# Designing a minibinder against a G2/M phase-specific E3 ubiquitin-protein ligase-like protein

The target is a G2/M phase-specific E3 ubiquitin-protein ligase-like protein from Malacalcyonacea, possibly a single domain of it.

Target sequence: MEVDRIFTPDFSEDGCRRREREELVIMHWRDYLQECEANCFANVSEPLVSLPMIMIFATGLEEEPPLGFHDKPTICIWEDVRPKSNTCAHILYLPLHNDKDDLSYEEFQEMMNDEILNSPTFGGP

Starting binder sequence: NLSSAEQRARLRSFVDALKAALPSNPEGQKEIRALVKEYLKAQREGRPEYYEEVLRRLEARRRR

This is the structural model for those sequences.
Amino acid sequence: MEVDRIFTPDFSEDGCRRREREELVIMHWRDYLQECEANCFANVSEPLVSLPMIMIFATGLEEEPPLGFHDKPTICIWEDVRPKSNTCAHILYLPLHNDKDDLSYEEFQEMMNDEILNSPTFGGP
Amino acid sequence: NLSSAEQRARLRSFVDALKAALPSNPEGQKEIRALVKEYLKAQREGRPEYYEEVLRRLEARRRR
Repeated sequence: MEVDRIFTPDFSEDGCRRREREELVIMHWRDYLQECEANCFANVSEPLVSLPMIMIFATGLEEEPPLGFHDKPTICIWEDVRPKSNTCAHILYLPLHNDKDDLSYEEFQEMMNDEILNSPTFGGP
Repeated sequence: NLSSAEQRARLRSFVDALKAALPSNPEGQKEIRALVKEYLKAQREGRPEYYEEVLRRLEARRRR
């Protein structure tokens, strides 16, 4: 299951500082997908975010439909947001780091875990 | 450079080796999670040899 291939990042123009920052966020996203998958392989318990949970958070579906998505899911990378989604439009919003500091992978991971695990679908009681 | 599929296969193999070398109790699971996190950090930093180093250390511990 290649969650990385399902989403198309909405990148700014090549050759600008914003584009470089966006590419770093996408690198973090890809690393996050790998870590979540590895933890599933290892049967690691709490907190556990799985690839199907990420798909539900971003699209409302556990997996890509048999015929694919009618409109391909996209990733928008915005300043001053926490991870969130518009599941009707299949848009995943990821945080862009501020102008002066790069977002670390650990900070990215913490935000992703927090938002997914506390979302209405997964936040429990 | 490894393709996405090759990276996933190596990651799966690494996790399988950790599960074989570490206990299946909460302490072993915590160690597996930490080692996975370090593996991905090393991969991101271009240090692919971390995988082999970790396996050698785990093998040495098992022989003690």

All structures and binding effects described here are computed, not measured.

## Trial 1: Leu40Glu

Leu40, on the binder's second helix, rests against the target's Gln34 and Glu35. Upon the swap to glutamate, the complex is predicted to form far less readily, and the starting design remains the running best. No reliable binding mode emerges. The likely cause is that a greasy contact gives way to a negative charge beside the target's own Glu35.

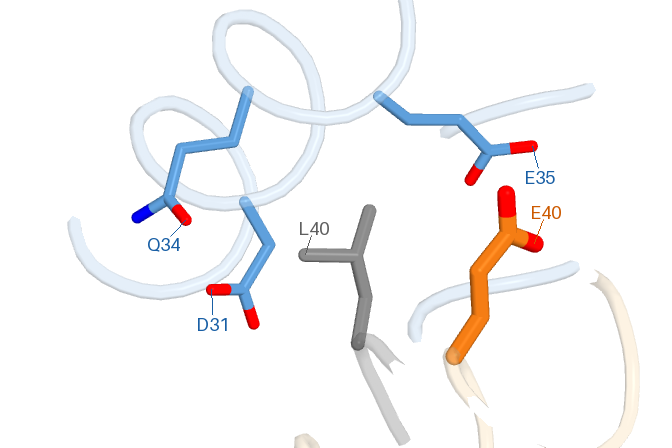
Leu40Glu near target Asp31, Gln34 and Glu35, with the old side chain gray, the new one orange and target residues blue. Throughout, dashed lines are the polar contacts of just the one model drawn; the text follows the consensus of the predictions, so the two can differ.

## Trial 2: Lys37Tyr and Leu40Arg

Binder Lys37, also on the second helix, forms a salt bridge with target Glu35 and a hydrogen bond with Gln109. It becomes tyrosine, while neighboring Leu40 becomes arginine. Predicted binding goes down sharply, and both swaps are dropped. The model cannot place this variant with confidence. Position 40 may need a nonpolar side chain more than a charge of either sign, although the tyrosine could equally be responsible.

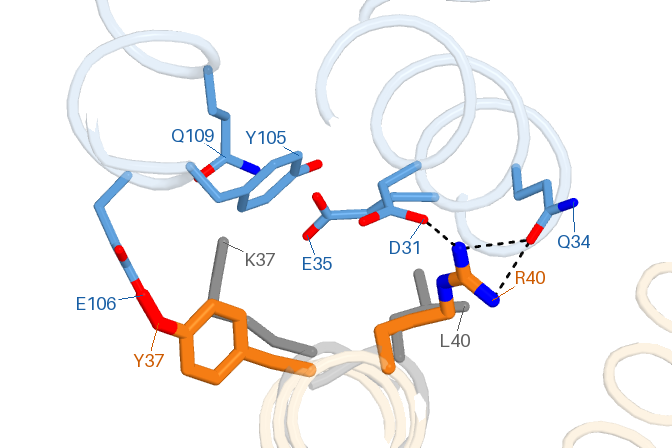
Lys37Tyr and Leu40Arg near target Gln34, Glu35, Tyr105 and Gln109.

## Trial 3: Arg12Leu

Arg12, on the binder's first helix, lies against target Phe41. Swapping it for leucine likely favors complex formation, and this variant becomes the running best. Leu12 keeps the Phe41 contact. Elsewhere, binder Arg8 now packs against Glu37, while binder Arg33 slips off Val44. Leucine probably suits the aromatic ring because it covers it without bringing along a charge that needs water or a partner.

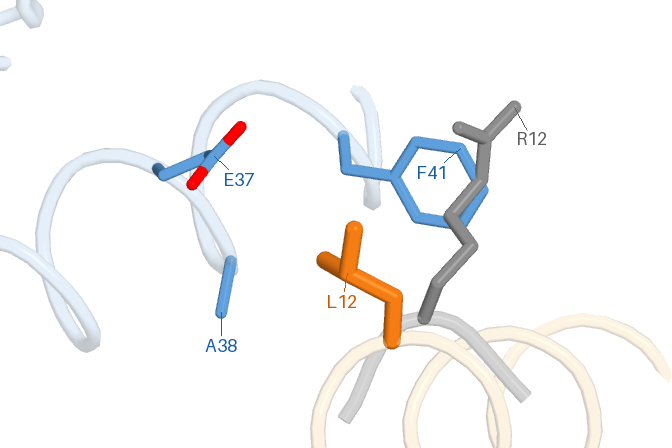
Arg12Leu near target Glu37, Ala38 and Phe41.

## Trial 4: Lys37Pro and Arg44Met

These swaps replace two positive residues on the second helix: Lys37, which pairs with target Glu35 and bonds to Gln109, and Arg44, which pairs with Asp31. With both in place, the modelled complex forms much less readily, so neither is kept. No dependable structure results. Neither newcomer can form a salt bridge, and proline also tends to break a helix, so lost pairing and a distorted backbone are both plausible causes.

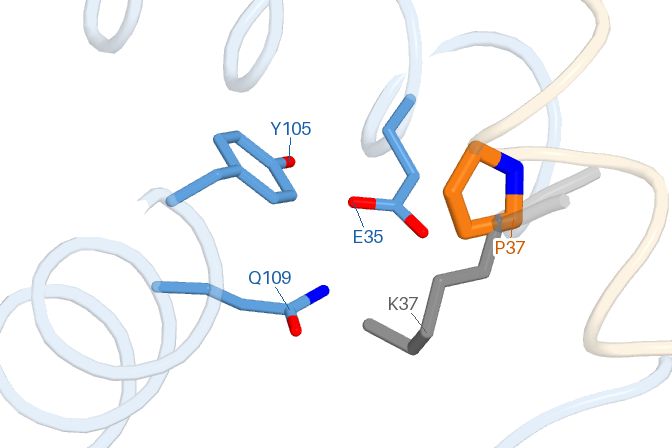
Lys37Pro near target Glu35, Tyr105 and Gln109.

## Trial 5: Val15Ala, Val36Ile and Arg63Ala

On the first helix, binder Val15 touches target Ala38, Phe41 and Ala42. On the second, Val36 touches Ala38, while Arg63 on the third has no lasting target contact. Computed binding goes up, and all three swaps join the running best.

Ala15 retains only Ala38, whereas Ile36 reaches both Ala38 and Asn39. Ala63 stays clear of the target. The binder's Leu12 gains contact with Glu37, Lys19 with Asn43 and Ile32 with Val44, while Gln29 leaves Val44. Shrinking one side chain and enlarging another may seat the helices better around Ala38, but no single swap can take the credit.

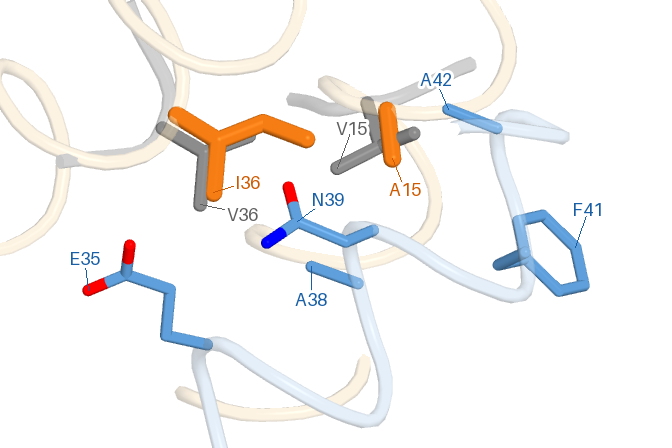
Val15Ala and Val36Ile near target Ala38, Asn39, Phe41 and Ala42.

## Trial 6: Arg8Phe and Arg33Glu

Binder Arg8, on the first helix, touches target Met1 and forms a salt bridge with Glu37. Arg33, on the second, now lies along Val44 and Pro47 and hydrogen-bonds to the backbone of Glu46. Together the swaps likely disfavor complex formation strongly, and they are discarded. The binder finds no convincing placement. Phenylalanine cannot pair with Glu37, and glutamate brings negative charge toward an already acidic target, so either could be costly.

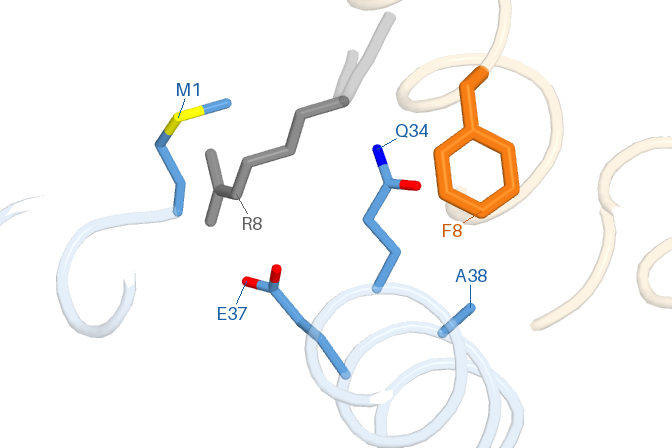
Arg8Phe near target Met1, Gln34, Glu37 and Ala38.

## Trial 7: Ser4Val and Gln43Ile

Ser4, at the start of the binder's first helix, has no persistent contact, and Gln43 on the second only grazes target Gln34. After both swaps, the complex is expected to form far less readily, and the running best stands. The variant's position is uncertain, and such sparse contacts do not explain the loss. One possibility is that branched, nonpolar side chains suit these polar helix ends poorly.

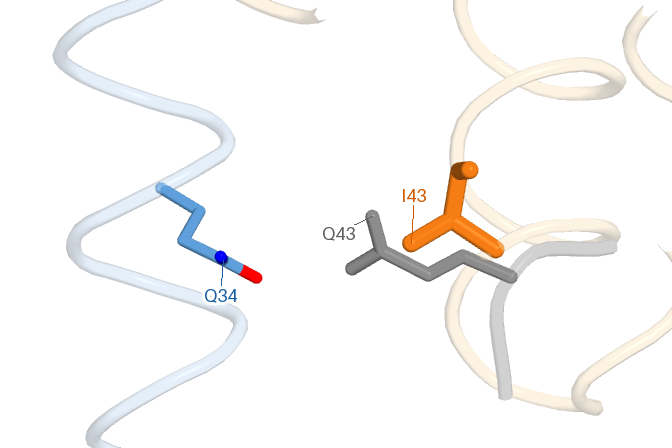
Gln43Ile near target Gln34.

## Trial 8: Lys37His and Gln43Arg

Binder Lys37 still packs and pairs with target Glu35 and bonds to Gln109, while Gln43 just brushes Gln34. With histidine and arginine in their places, predicted binding goes up, giving a new running best.

His37 hydrogen-bonds to Glu35 and Glu106 and packs against both, as well as Tyr105. Arg43 forms a salt bridge with Asp31 and a hydrogen bond with Gln34. Binder Arg44 gains contacts with Tyr105 and Glu106, and Ser4 bonds to Asp4. In exchange, Lys19 loses Asn43, Leu40 loses Gln34, and Gln29 loses its bond to the Ser45 backbone.

The gain probably reflects better pairing with this acidic patch, though the two swaps are not separated. Histidine is more compact than the tyrosine tried earlier and, unlike proline, can donate hydrogen bonds.

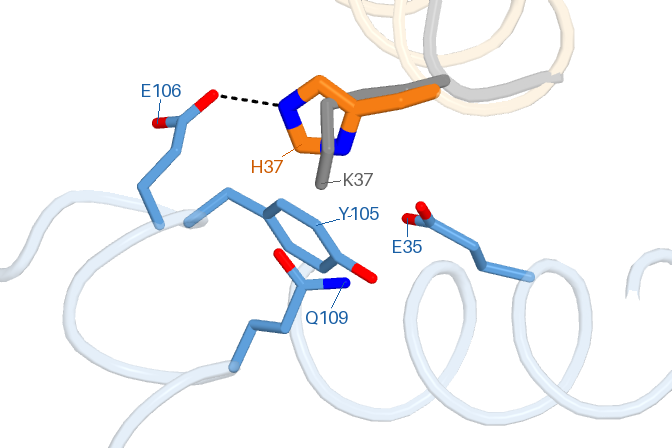
Lys37His near target Glu35, Tyr105, Glu106 and Gln109.

## Trial 9: Ala60Glu

Ala60 sits on the binder's third helix, with no regular target contact. The swap to glutamate likely leaves complex formation about the same, and it is not carried forward. Glu60 also stays out of the interface, where its charge presumably meets only water.

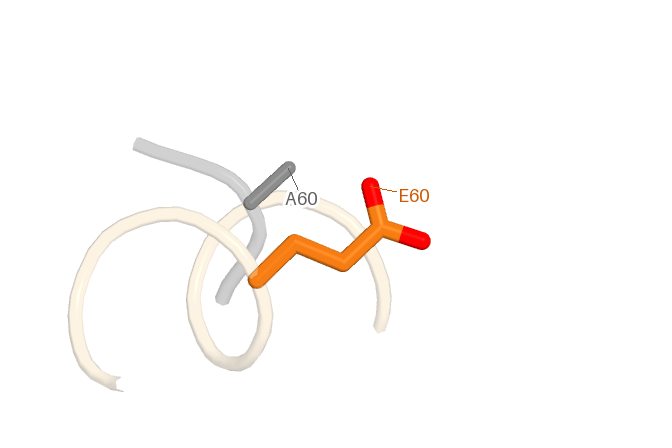
Ala60Glu, with no target residue close enough to draw.

## Trial 10: Arg8Tyr, Leu11Lys and Arg33Gln

In the running best, binder Arg8 packs against target Gln34 and Glu37 and forms a salt bridge with the latter. Leu11, a turn along the first helix, covers Gln34 and Ala38, and Arg33 lies on Val44 and Pro47. Upon these swaps, the complex is predicted to form far less readily, and all are dropped. No trustworthy arrangement appears. Losing the salt bridge, burying a lysine and shortening the reach of position 33 could each contribute.

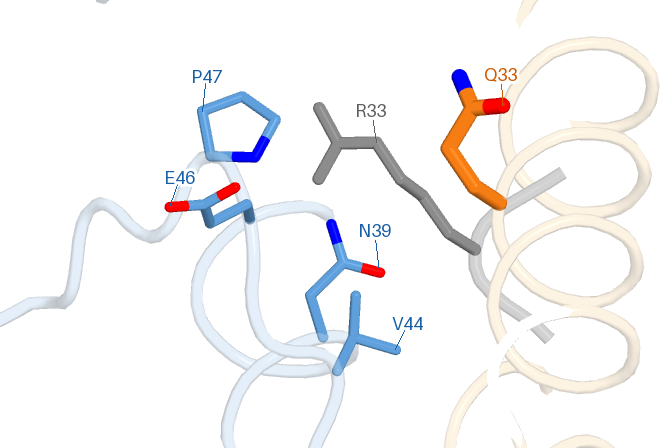
Arg33Gln near target Asn39, Val44, Glu46 and Pro47.

## Trial 11: Arg64Gln

Arg64, the binder's last residue, lies beyond the third helix and has no stable contact with the target. With glutamine there, computed binding goes down steeply, so arginine stays. The model no longer settles on a binding mode, which the contacts do not explain. Reduced positive charge might matter, but Arg63Ala was tolerated in trial 5, so the prediction itself may be fragile.

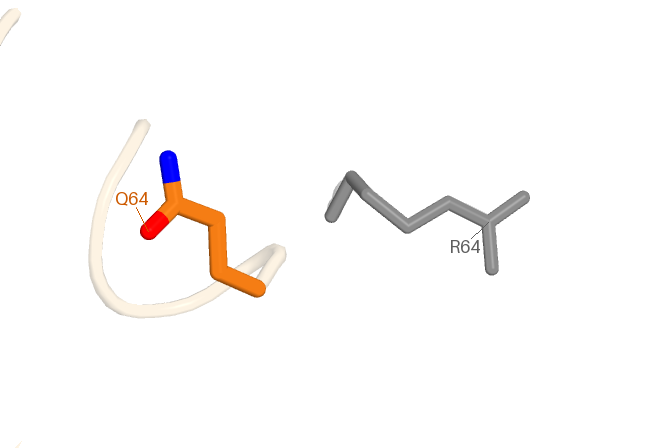
Arg64Gln, with no target residue within drawing range.

## Trial 12: Leu11Ala and Ala15Ile

Binder Leu11 covers target Gln34 and Ala38, while Ala15 lightly touches Ala38, Phe41 and Ala42. The paired swap likely disfavors complex formation by a wide margin and is set aside. It yields no credible complex. Alanine may leave a gap at position 11, while isoleucine may crowd position 15, where only the smaller valine and alanine have been accommodated.

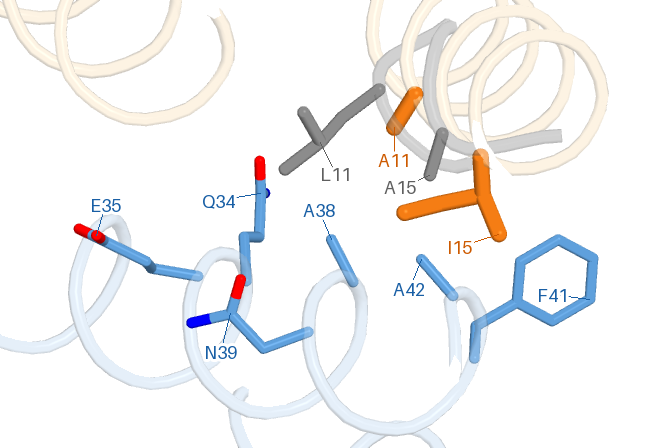
Leu11Ala and Ala15Ile near target Gln34, Ala38, Phe41 and Ala42.

## Trial 13: Arg8Tyr, Asp16Asn and Arg33Met

Binder Arg8 pairs with target Glu37, Asp16 on the first helix touches Phe41, and Arg33 contacts Val44 and Pro47. With all three replaced, the modelled complex forms much less readily, and the running best is unchanged. The binder's placement is again doubtful. Losing either arginine is a plausible cause, but they have so far been replaced only together, and Asp16Asn may also contribute.

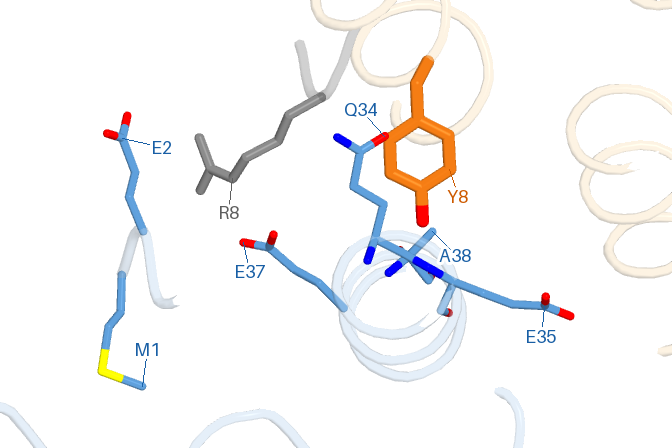
Arg8Tyr near target Met1, Glu2, Gln34 and Glu37.

## Trial 14: Arg8Lys and Gln29Arg

Alongside the swap at Arg8, the partner of target Glu37, comes one at Gln29 on the second helix, which hydrogen-bonds to target Ser45 and the backbone of Asn43. Predicted binding falls sharply, and neither swap is kept. No firm structure is obtained even though the binder gains positive charge, so charge alone seems insufficient. Lysine may fail to reproduce arginine's broad bonding tip, or arginine may be too long for position 29.

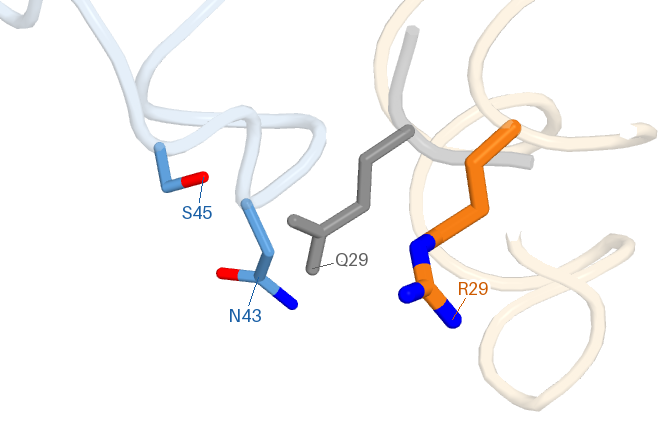
Gln29Arg near target Asn43 and Ser45.

## Trial 15: Gln29Asn, Arg33Tyr and Leu40Arg

All three swaps lie on the second helix. Binder Gln29 bonds to target Asn43 and Ser45, Arg33 rests on Val44 and Pro47, and Leu40 rests on Glu35. The combination likely disfavors complex formation heavily and is discarded. The variant cannot be positioned reliably. Asparagine may fall short of the target's loop, tyrosine may fit it poorly, and position 40 again trades a nonpolar contact for a charge.

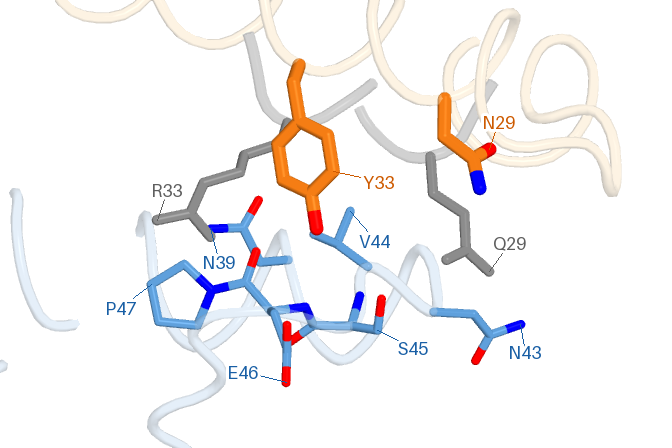
Gln29Asn and Arg33Tyr near target Asn43, Val44, Ser45 and Pro47.

## Trial 16: Leu11Gly, Lys19Ala and Arg44Leu

Binder Leu11 covers target Gln34 and Ala38. Lys19, farther along the first helix, bonds to the Phe41 backbone and touches Ala42. Arg44 leans on Tyr105 and forms salt bridges with Asp31 and Glu106. After these swaps, the complex is expected to form far less readily, so none is carried forward. No clear binding mode remains. Each swap removes contact-making atoms, and glycine may also loosen the helix, so the cause could be shared.

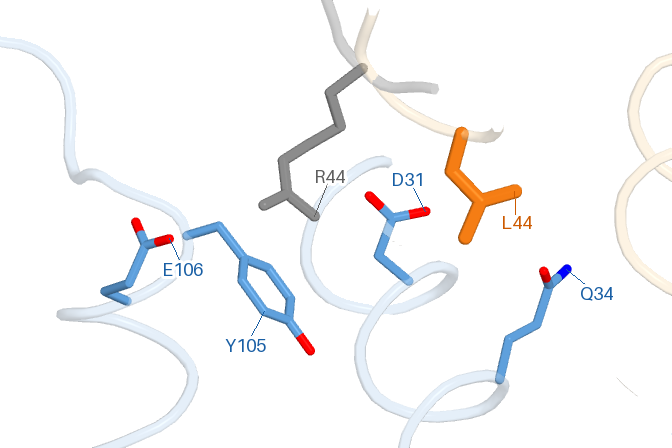
Arg44Leu near target Asp31, Gln34, Tyr105 and Glu106.

## Trial 17: Ser4Glu and Asn25Ser

Binder Ser4 hydrogen-bonds to target Asp4 and makes a backbone hydrogen bond with Gln34. Asn25, in the loop between the first two helices, has no lasting contact. Computed binding stays roughly put, and the running best is retained. Glu4 packs against target Arg30 and forms a salt bridge with it, but also sits near the like-charged Asp4. The attraction may be offset by that repulsion and the lost hydrogen bonds. Ser25 remains off the interface.

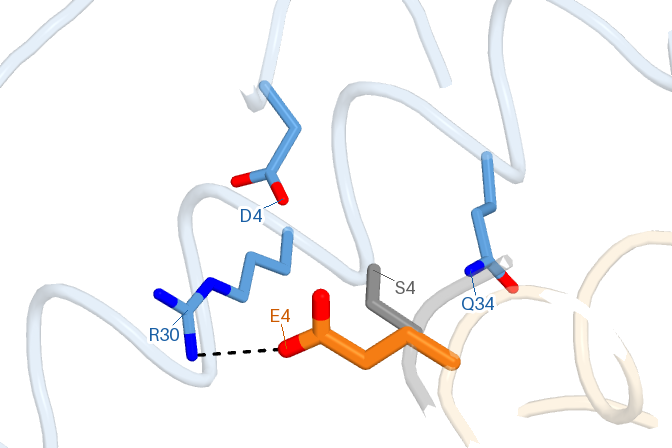
Ser4Glu near target Asp4, Arg30 and Gln34.

## What the predictions favor

The best design overall comes from trial 8 and carries Arg12Leu, Val15Ala, Val36Ile, Lys37His, Gln43Arg and Arg63Ala. It is predicted to bind far better than the starting design, with a confidently modelled interface.

Final binder sequence: NLSSAEQRARLLSFADALKAALPSNPEGQKEIRALIHEYLKARREGRPEYYEEVLRRLEARRAR

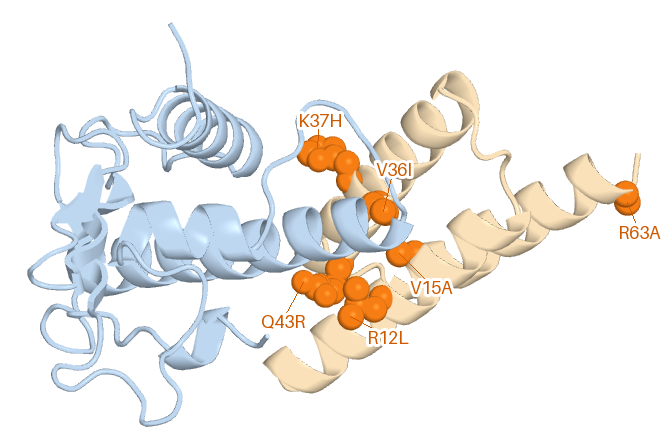
The final complex, with the target pale blue, the binder pale orange and side chains that differ from the start as orange spheres.

The predictions favor a nonpolar center over target Ala38 and Phe41, supplied by binder Leu11, Leu12 and Ile36, with a small residue at position 15. Leu40 extends this surface onto Glu35.

Around that center, they favor positive charges and hydrogen-bond donors facing the target's acids. Binder Arg8 meets Glu37, Arg43 and Arg44 meet Asp31, and His37 and Arg44 engage Tyr105 and Glu106, with His37 also bonding to Glu35. Binder Lys19 holds the Phe41 backbone, while Gln29, Ile32 and Arg33 line the target's loop from Asn43 to Pro47.

The clearest things to avoid are glutamate at position 40 and, for unexplained reasons, glutamine at 64. The predictions also caution against replacing Arg8, Leu11, Gln29, Arg33 or Arg44, enlarging position 15 to isoleucine, or putting proline in the second helix, although that evidence comes only from combined swaps.